# Antibody Fv variants against a HicA family toxin

The target is a bacterial addiction module toxin of the HicA family.

Target sequence: MGDRIRRMNARQVEAILARYGFDLISQKGSHRKWRNSQQNLQVIVPYHKGRDLPIGTLRNIFVSADIPESEWKG

Starting Fv, with heavy (HC) and light (LC) chains each numbered sequentially: VH: EVQLVQSGAEVKKPGSSVKVSCKASGYTITDGYMHWVRQAPGQGLEWIGEIRPKFDQINYNQKFKDRATLTVDKSTSTAYMELSSLRSEDTAVYYCARINLMGLNFNALDIWGQGTLVTVSS VL: DIQMTQSPSSVSASVGDRVTITCKASQGIDETLAWYQQKPGKSPKLLIYADGTLQSGVPSRFSDSGSGTDFTLTISSLQPEDFATYFCQQRLDGLSTFGGGTKVEIK

Here is the predicted structure of the unmutated complex.
Amino acid sequence: MGDRIRRMNARQVEAILARYGFDLISQKGSHRKWRNSQQNLQVIVPYHKGRDLPIGTLRNIFVSADIPESEWKG
Amino acid sequence: EVQLVQSGAEVKKPGSSVKVSCKASGYTITDGYMHWVRQAPGQGLEWIGEIRPKFDQINYNQKFKDRATLTVDKSTSTAYMELSSLRSEDTAVYYCARINLMGLNFNALDIWGQGTLVTVSS
Amino acid sequence: DIQMTQSPSSVSASVGDRVTITCKASQGIDETLAWYQQKPGKSPKLLIYADGTLQSGVPSRFSDSGSGTDFTLTISSLQPEDFATYFCQQRLDGLSTFGGGTKVEIK
């Protein structure tokens, strides 16, 4: 397993969330709220076109969304 | 090759029901959503609803929620749309179309079926 | 429910013209919009998704722009194969809405 968090933009993050049962339920400015109704989880993705998310933000999103590390590390 | 192949044209009487099939091949039907969209002659596209087979989650256009039923048979990779209490204004081409959750186009309909003409007349 | 207002309903244009088509949403939908092309007797075909990304095989003369509620599809130099009807579509909270369509016709 790779230890490094992969660089990603918001669209790539959202593609992973979508695969894991999340759906985009609302937007407020650059903040997009994603919900997984099965797990009763919600996360907010800051959406800035063409810009990678800060690594700390990316980690917080994926940990909060219970996404396996294999999707975002390596 | 990803394909959505729909059942053939149907002629129905007012008050009856129609069930249109959409067979998916070339991908795993649980890796996306199946959408149903109709188009009356000379008119635009009207969204009917979506189903996510992995979780049996269904969302309907409010206009259709009392008459439309979306289902998927995972064993045959076939989606179905049933519309009841048919009226003449339901005459349209009915399309199935998918959202692929395994790609970056995860909010758009990247593959469409060929369409099924349903004609409702007395 | 989010409503999509598409304009114009039709446009007459010549090969080589720059054509613009507008969609307006009843509320902010930032980069959840998709664009489709439909030729007579055929199924719609995806052109553009997400933040203006071209679907594979779509020529670079197609582009979109906009944010919030106002979005524009541009064909920079119209070709004979581009005479078709164009639709925008949004999907939010599992609910989708199409614009009314814009028919691009030969002048």

All structures and binding outcomes here are computer predictions, not measurements.

## LC Arg91Gly

The starting design is the current lead. Its LC Arg91, in CDR-L3, forms a salt bridge with Asp23 on a target strand. Can you tell whether glycine here improves or worsens predicted binding?

Prediction: It worsens it greatly, and arginine stays. The variant cannot be placed reliably on the target. Glycine has neither the charge nor the reach to pair with target Asp23, which probably explains the loss.

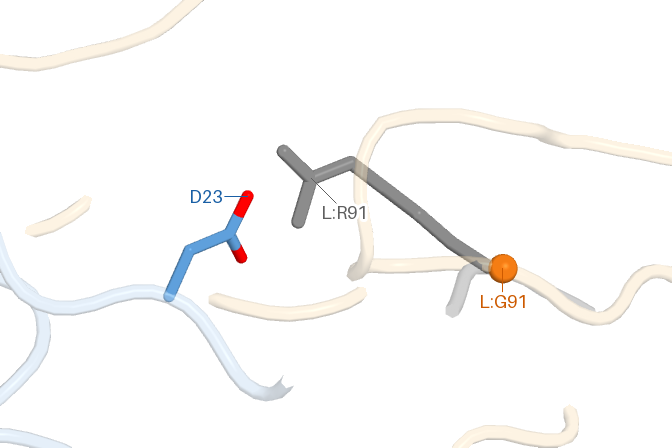
LC Arg91Gly is overlaid on the current lead's pose, with the old side chain in grey, the new residue in orange and target Asp23 in blue. Only one of the repeated predictions is pictured each time, with dashes for its possible hydrogen bonds; the description keeps to bonds found in a majority of the models.

## LC Thr32His

LC Thr32, in CDR-L1, only grazes target Leu24 and Arg32. Does histidine here favour or disfavour modelled binding?

Prediction: It does neither, so the current lead stands. Histidine makes no consistent target contact. Nearby, LC Asp30 now rests against target Gln27 and LC Glu31 pairs with target Arg32, without any net benefit.

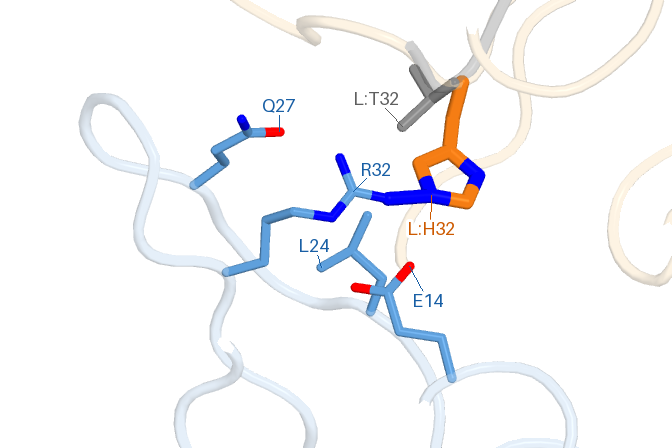
LC Thr32His is shown with target Glu14, Leu24, Gln27 and Arg32.

## LC Arg91Asn

Asparagine, polar but uncharged, replaces the CDR-L3 arginine that pairs with target Asp23. Does this disrupt the binder's predicted association with the target?

Prediction: Yes, association is severely disrupted, and the mutation is dropped. No dependable binding geometry emerges. Together with the glycine result, this suggests that polarity alone is insufficient and that the site needs a long, positively charged side chain.

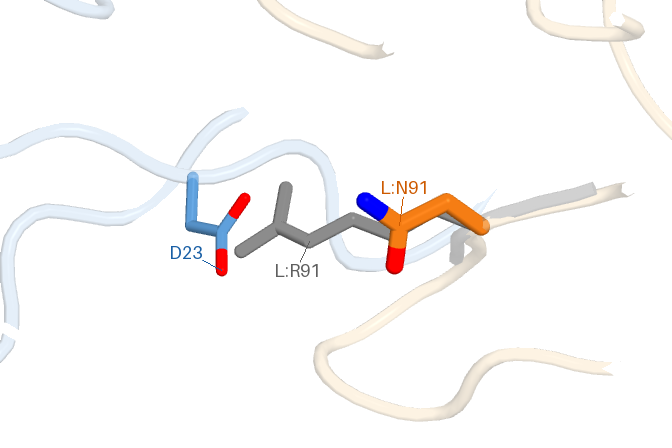
LC Arg91Asn is overlaid on the current lead's pose beside target Asp23.

## HC Gln57Ser

HC Gln57, in CDR-H2, makes marginal contact with Gln38 in a target loop. Does the shorter serine confer improved recognition in the model?

Prediction: No; recognition is essentially unaffected, and glutamine remains. Serine has no stable contact with the target, so the light touch it gives up probably contributes little in this design.

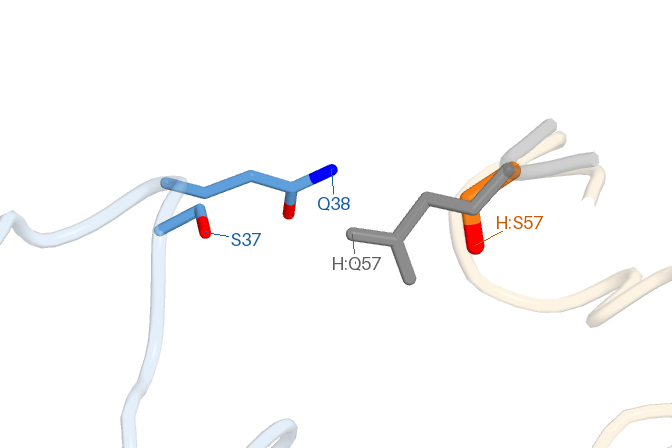
HC Gln57Ser is shown with target Ser37 and Gln38.

## HC Leu104Glu

HC Leu104, in CDR-H3, lies against Gln12 on a target helix. Can you tell whether glutamate here improves or worsens computed binding?

Prediction: It worsens it sharply, so leucine is kept. The model finds no convincing arrangement for the complex. The mutation swaps a hydrophobic side chain for a charged one, but with no reliable contacts to inspect, the cause of the loss is unclear.

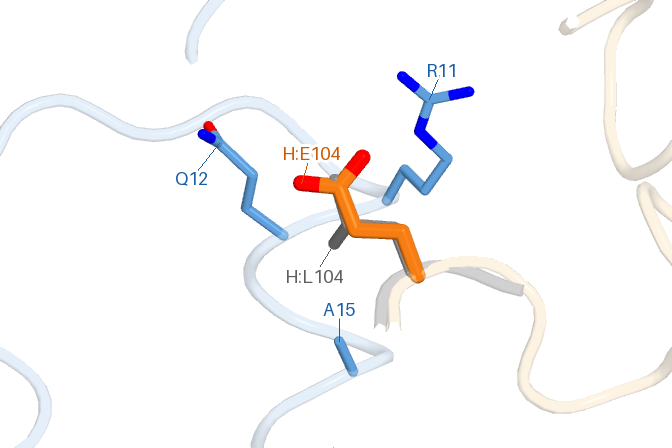
HC Leu104Glu is overlaid on the current lead's pose near target Arg11, Gln12 and Ala15.

## LC Ile29Asn and LC Asp30Glu

In CDR-L1, LC Ile29 brushes target Gln27, while the backbone of LC Asp30 hydrogen-bonds to target Arg32. Do asparagine at 29 and glutamate at 30 together favour or disfavour predicted binding?

Prediction: They do neither, and the pair is not carried forward. LC Asn29 now hydrogen-bonds to target Arg32, LC Glu30 only skims target Gln27, and LC Asp51 gains a hydrogen bond to target Tyr47. The loop seems to trade one link to the arginine for another.

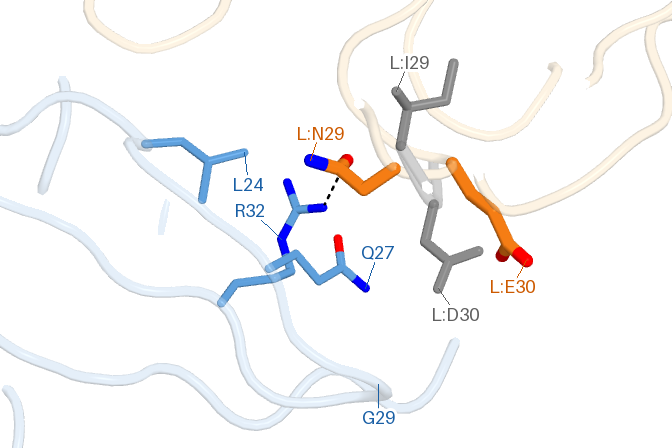
LC Ile29Asn and LC Asp30Glu are shown with target Leu24, Gln27, Gly29 and Arg32.

## HC Phe106Tyr

HC Phe106, in CDR-H3, nestles against the target's helical residues Arg11, Glu14, Ala15 and Ala18, and against its strand residue Trp34. Does tyrosine here disrupt the modelled association?

Prediction: No, association is promoted, and this variant becomes the current lead. Tyrosine preserves the ring's packing and adds a hydrogen bond to target Glu14. The likely benefit is that its hydroxyl finds a polar partner without sacrificing the aromatic fit.

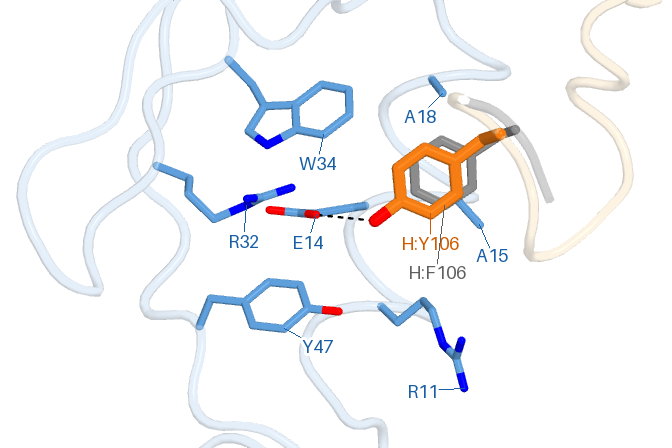
HC Phe106Tyr is shown with target Arg11, Glu14, Ala15, Ala18, Arg32, Trp34 and Tyr47.

## HC Leu104Asp

With HC Tyr106 in place, HC Leu104 touches both Arg11 and Gln12 of the target. Does aspartate here confer improved predicted recognition?

Prediction: No; recognition is about the same, and leucine stays. Aspartate has only glancing contact with target Arg11 and Ala15. Leucine's packing therefore appears dispensable, and a negative charge is tolerated here in this background.

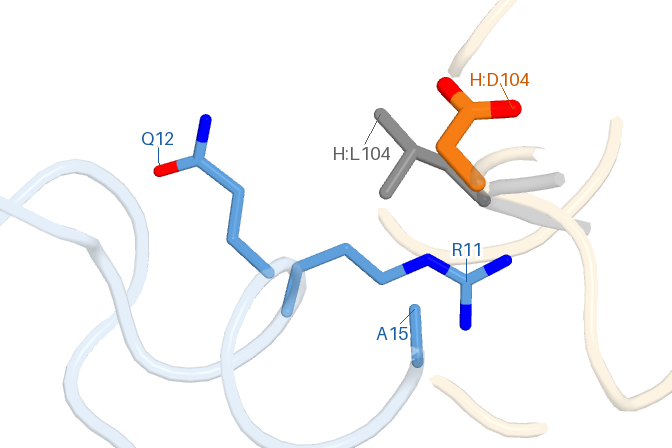
HC Leu104Asp is shown with target Arg11, Gln12 and Ala15.

## HC Leu104Tyr

Tyrosine replaces the same CDR-H3 leucine, which rests on target Arg11 and Gln12. Can you tell whether this improves or worsens modelled binding?

Prediction: It worsens it greatly, leaving the current lead unchanged. The variant has no trustworthy placement on the target. A bulky, rigid ring may be hard to accommodate beside the helix, although no modelled contacts confirm this.

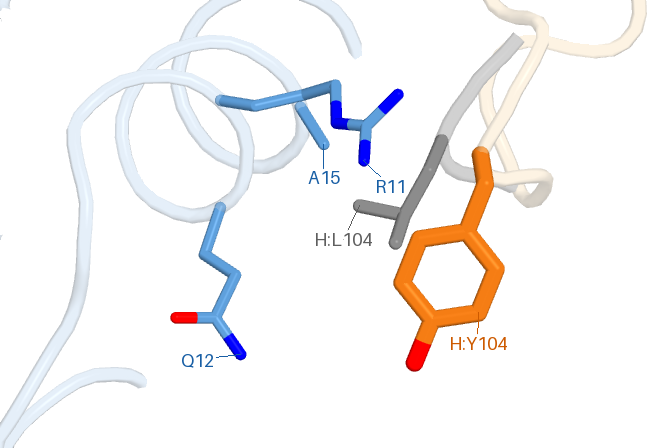
HC Leu104Tyr is overlaid on the current lead's pose near target Arg11, Gln12 and Ala15.

## HC Tyr106Lys

HC Tyr106 packs against target Arg11, Glu14, Ala15, Ala18 and Trp34, and hydrogen-bonds to that glutamate. Does lysine in this CDR-H3 position favour or disfavour computed binding?

Prediction: It strongly disfavours binding, and tyrosine is retained. No well-defined complex results. Lysine could in principle pair with target Glu14, but its flexible, charged chain probably cannot replace the broad ring that both phenylalanine and tyrosine present.

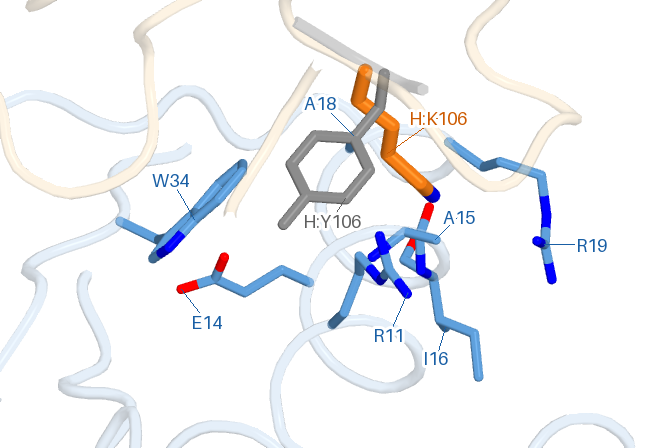
HC Tyr106Lys is overlaid on the current lead's pose with target Arg11, Glu14, Ala15, Ile16, Ala18, Arg19 and Trp34.

## LC Asp30Ser

LC Asp30, in CDR-L1, hydrogen-bonds to target Arg32 through its backbone. Does a change to serine disrupt the predicted association?

Prediction: No, association is strongly promoted, and the variant becomes the current lead. The backbone bond persists, and elsewhere HC Phe55 gains packing against target Tyr20. These contacts do not readily explain so large a gain. A small, uncharged residue may suit this loop better than aspartate or glutamate does.

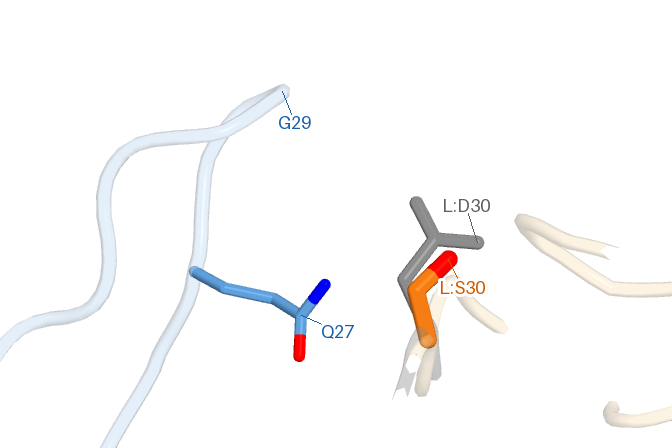
LC Asp30Ser is shown with target Gln27 and Gly29.

## LC Leu92Phe and LC Gly94Gln

In CDR-L3, LC Leu92 sits against target Leu24 and Ile25, while LC Gly94 has no regular target contact. Do phenylalanine at 92 and glutamine at 94 confer improved recognition in the model?

Prediction: No, recognition worsens, and both are dropped. LC Phe92 extends the packing to target Ser26 and Gln27, LC Gln94 touches and hydrogen-bonds to target Asp23, and HC Leu104 picks up contact with target Arg11. The added contacts do not account for the decline. Larger residues might strain the loop, but neither mutation can be singled out.

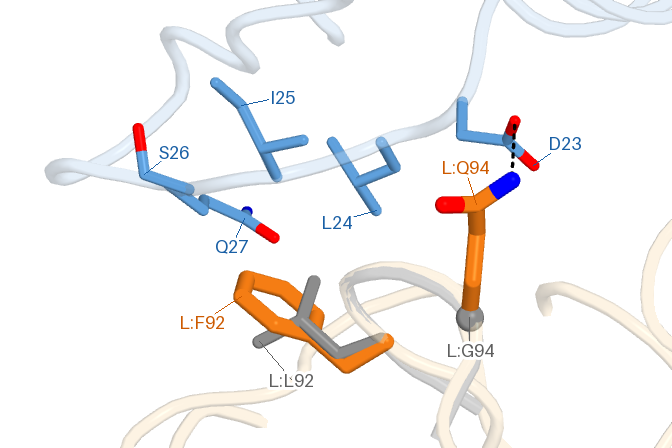
LC Leu92Phe and LC Gly94Gln are shown with target Asp23, Leu24, Ile25, Ser26 and Gln27.

## HC Arg52Tyr and LC Glu31Asp

HC Arg52, in CDR-H2, hydrogen-bonds to the backbone of target Ala18 and Arg19. LC Glu31, in CDR-L1, leans on target Tyr47. Can you tell whether tyrosine and aspartate, respectively, improve or worsen predicted binding?

Prediction: Together they improve it, and both join the current lead. HC Tyr52 hydrogen-bonds to the backbone of target Arg19 and packs against target Arg19 and Gly21, while LC Asp31 forms a salt bridge with target Arg32. HC Gln57 now touches target Gly21 and bonds to its backbone, and HC Leu101 reaches target Arg19. Meanwhile, LC Ala50 and LC Asp51 lose their holds on target Arg11 and Lys49, respectively. A closer CDR-H2 fit and the new charge pair may outweigh these losses, though each mutation's share is unknown.

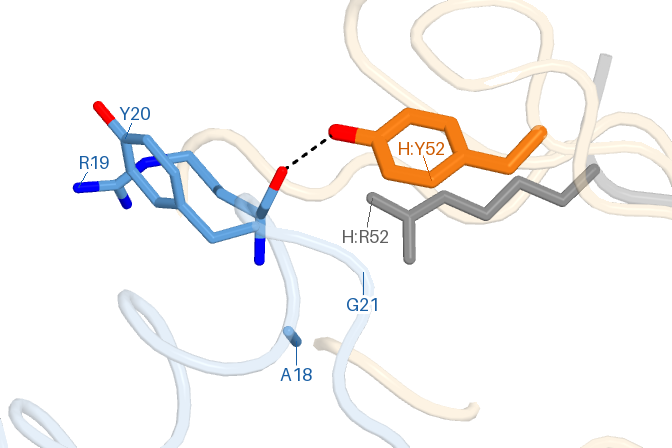
HC Arg52Tyr is shown with target Ala18, Arg19, Tyr20 and Gly21.

## HC Leu104Glu in a different background

HC Leu104 now packs against target Arg11 and Gln12, and its backbone hydrogen-bonds to that arginine. Does glutamate favour or disfavour modelled binding in this setting?

Prediction: It does neither, and leucine remains. HC Glu104 forms a salt bridge with target Arg11, while the one between LC Asp31 and target Arg32 disappears. The HC Leu101 backbone bonds to target Arg19, and LC Asp51 engages target Tyr47 and Lys49. Gains and losses may cancel. The same mutation is very costly in the starting design, so its effect appears to depend on the surrounding sequence.

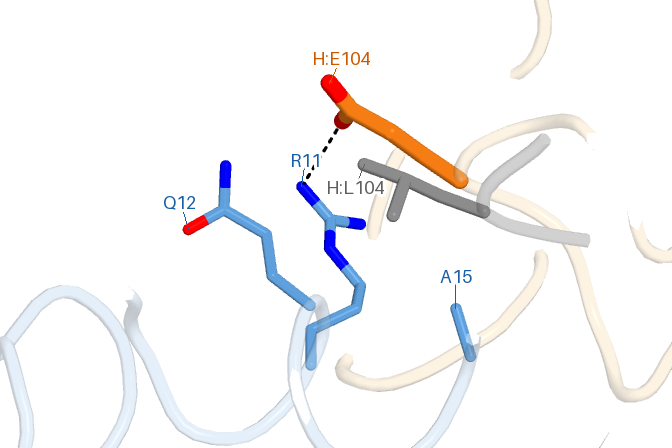
HC Leu104Glu is shown with target Arg11, Gln12 and Ala15.

## HC Ile58Thr and HC Asn105Ser

HC Ile58, in CDR-H2, has no persistent target contact, and HC Asn105, in CDR-H3, just reaches target Arg11. Do threonine at 58 and serine at 105 disrupt the computed association?

Prediction: Yes, association is disrupted, and neither is kept. Neither new residue holds a target contact. LC Asp51 gains a hydrogen bond to target Tyr47, but HC Tyr52 loses its packing against target Gly21, and HC Phe55 and HC Gln57 lose their hydrogen bonds to target Gln38 and Gly21, respectively. One or both mutations may act indirectly by shifting CDR-H2.

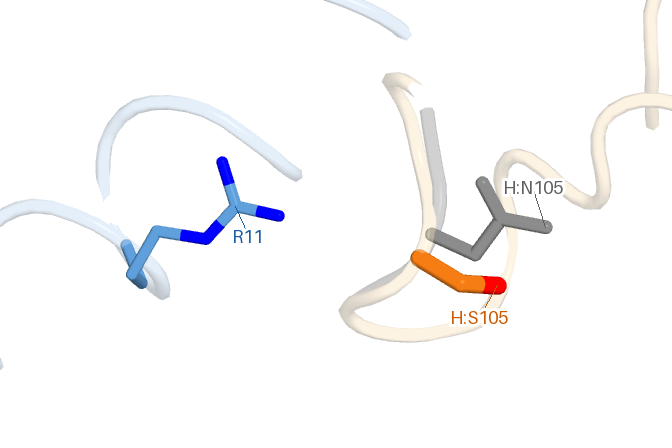
HC Asn105Ser is shown with target Arg11.

## HC Phe55Ser and LC Asp51Tyr

HC Phe55, in CDR-H2, lies against target Tyr20 and Gly21, and its backbone hydrogen-bonds to target Gln38. LC Asp51, in CDR-L2, grazes target Lys49. Do serine and tyrosine, respectively, confer improved predicted recognition?

Prediction: No, recognition worsens, and the current lead stands. LC Tyr51 packs against target Ala10, Arg11, Glu14 and Tyr47 and hydrogen-bonds to target Glu14 and Arg32. LC Asp31 engages target Gln27, and HC Glu50 is no longer close to the like charge of target Asp23. However, HC Ser55 only brushes target Gln38, and HC Tyr52 loses its grip on target Arg19. The CDR-H2 losses plausibly outweigh the gains, but the mutations are not tested separately.

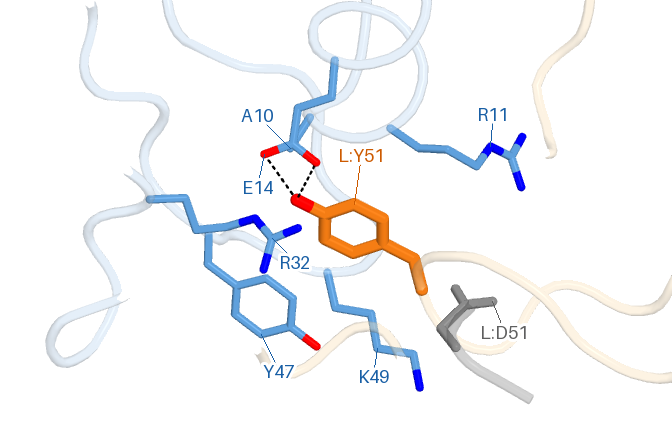
LC Asp51Tyr is shown with target Ala10, Arg11, Glu14, Arg32, Tyr47 and Lys49.

## HC Leu104Gly

Glycine removes the side chain of HC Leu104, a residue that contacts target Arg11 and Gln12 and bonds to the arginine through its backbone. Can you tell whether this improves or worsens modelled binding?

Prediction: Neither; it looks neutral, and leucine stays. Glycine has only faint contact with target Ala15, while LC Ser30 gains a hydrogen bond to target Arg32. As with aspartate, the result suggests that leucine's packing adds little.

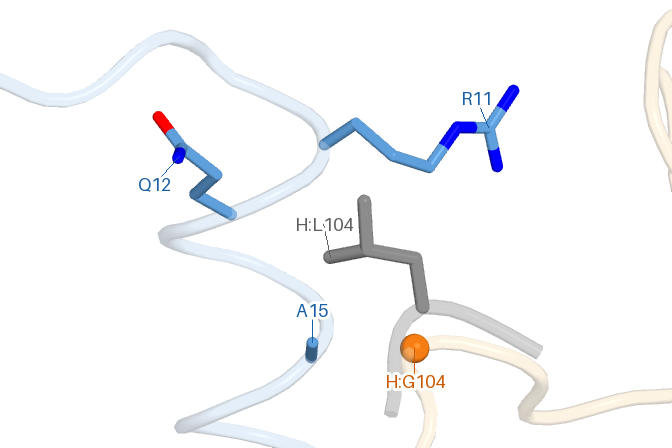
HC Leu104Gly is shown with target Arg11, Gln12 and Ala15.

## What this target wants from a binder

The best design overall carries HC Arg52Tyr, HC Phe106Tyr, LC Asp30Ser and LC Glu31Asp. It is predicted to bind far better than the starting Fv, and its interface is modelled with confidence.

Final sequence: VH: EVQLVQSGAEVKKPGSSVKVSCKASGYTITDGYMHWVRQAPGQGLEWIGEIYPKFDQINYNQKFKDRATLTVDKSTSTAYMELSSLRSEDTAVYYCARINLMGLNYNALDIWGQGTLVTVSS VL: DIQMTQSPSSVSASVGDRVTITCKASQGISDTLAWYQQKPGKSPKLLIYADGTLQSGVPSRFSDSGSGTDFTLTISSLQPEDFATYFCQQRLDGLSTFGGGTKVEIK

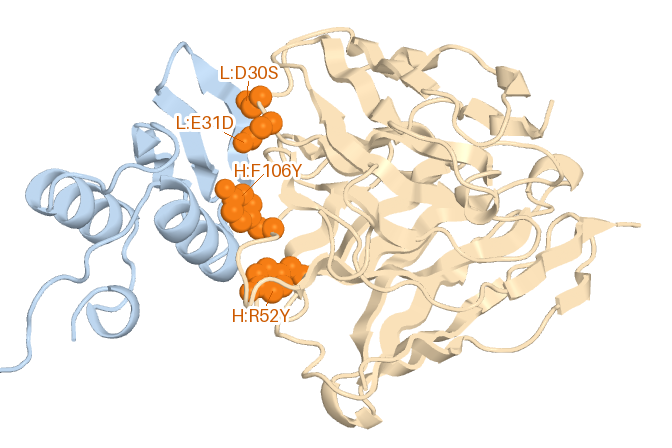
The whole final complex is shown with the target in pale blue, the binder in pale orange and the side chains that differ from the start as orange spheres.

The predictions favour two anchors. One is a long, positive side chain at LC 91, where arginine pairs with target Asp23. The other is an aromatic ring at HC 106 against the target's helix and Trp34, preferably tyrosine, which in the final model hydrogen-bonds to target Arg11 and Glu14.

Around these anchors, the predictions favour aromatic residues at HC 52 and HC 55 over target Arg19 to Gly21, leucine at LC 92 against target Leu24 and Ile25, and aspartate at LC 31 facing target Arg32, although the evidence for all of these comes from paired mutations. A small, neutral serine at LC 30 helps on its own, and in the final model it hydrogen-bonds to target Gln27.

The predictions argue against removing either anchor, enlarging LC 92 and LC 94 together, or loosening the CDR-H2 contacts, even in exchange for new contacts elsewhere. HC 104 can do without leucine, but tyrosine is disfavoured there and tolerance of glutamate depends on the rest of the binder.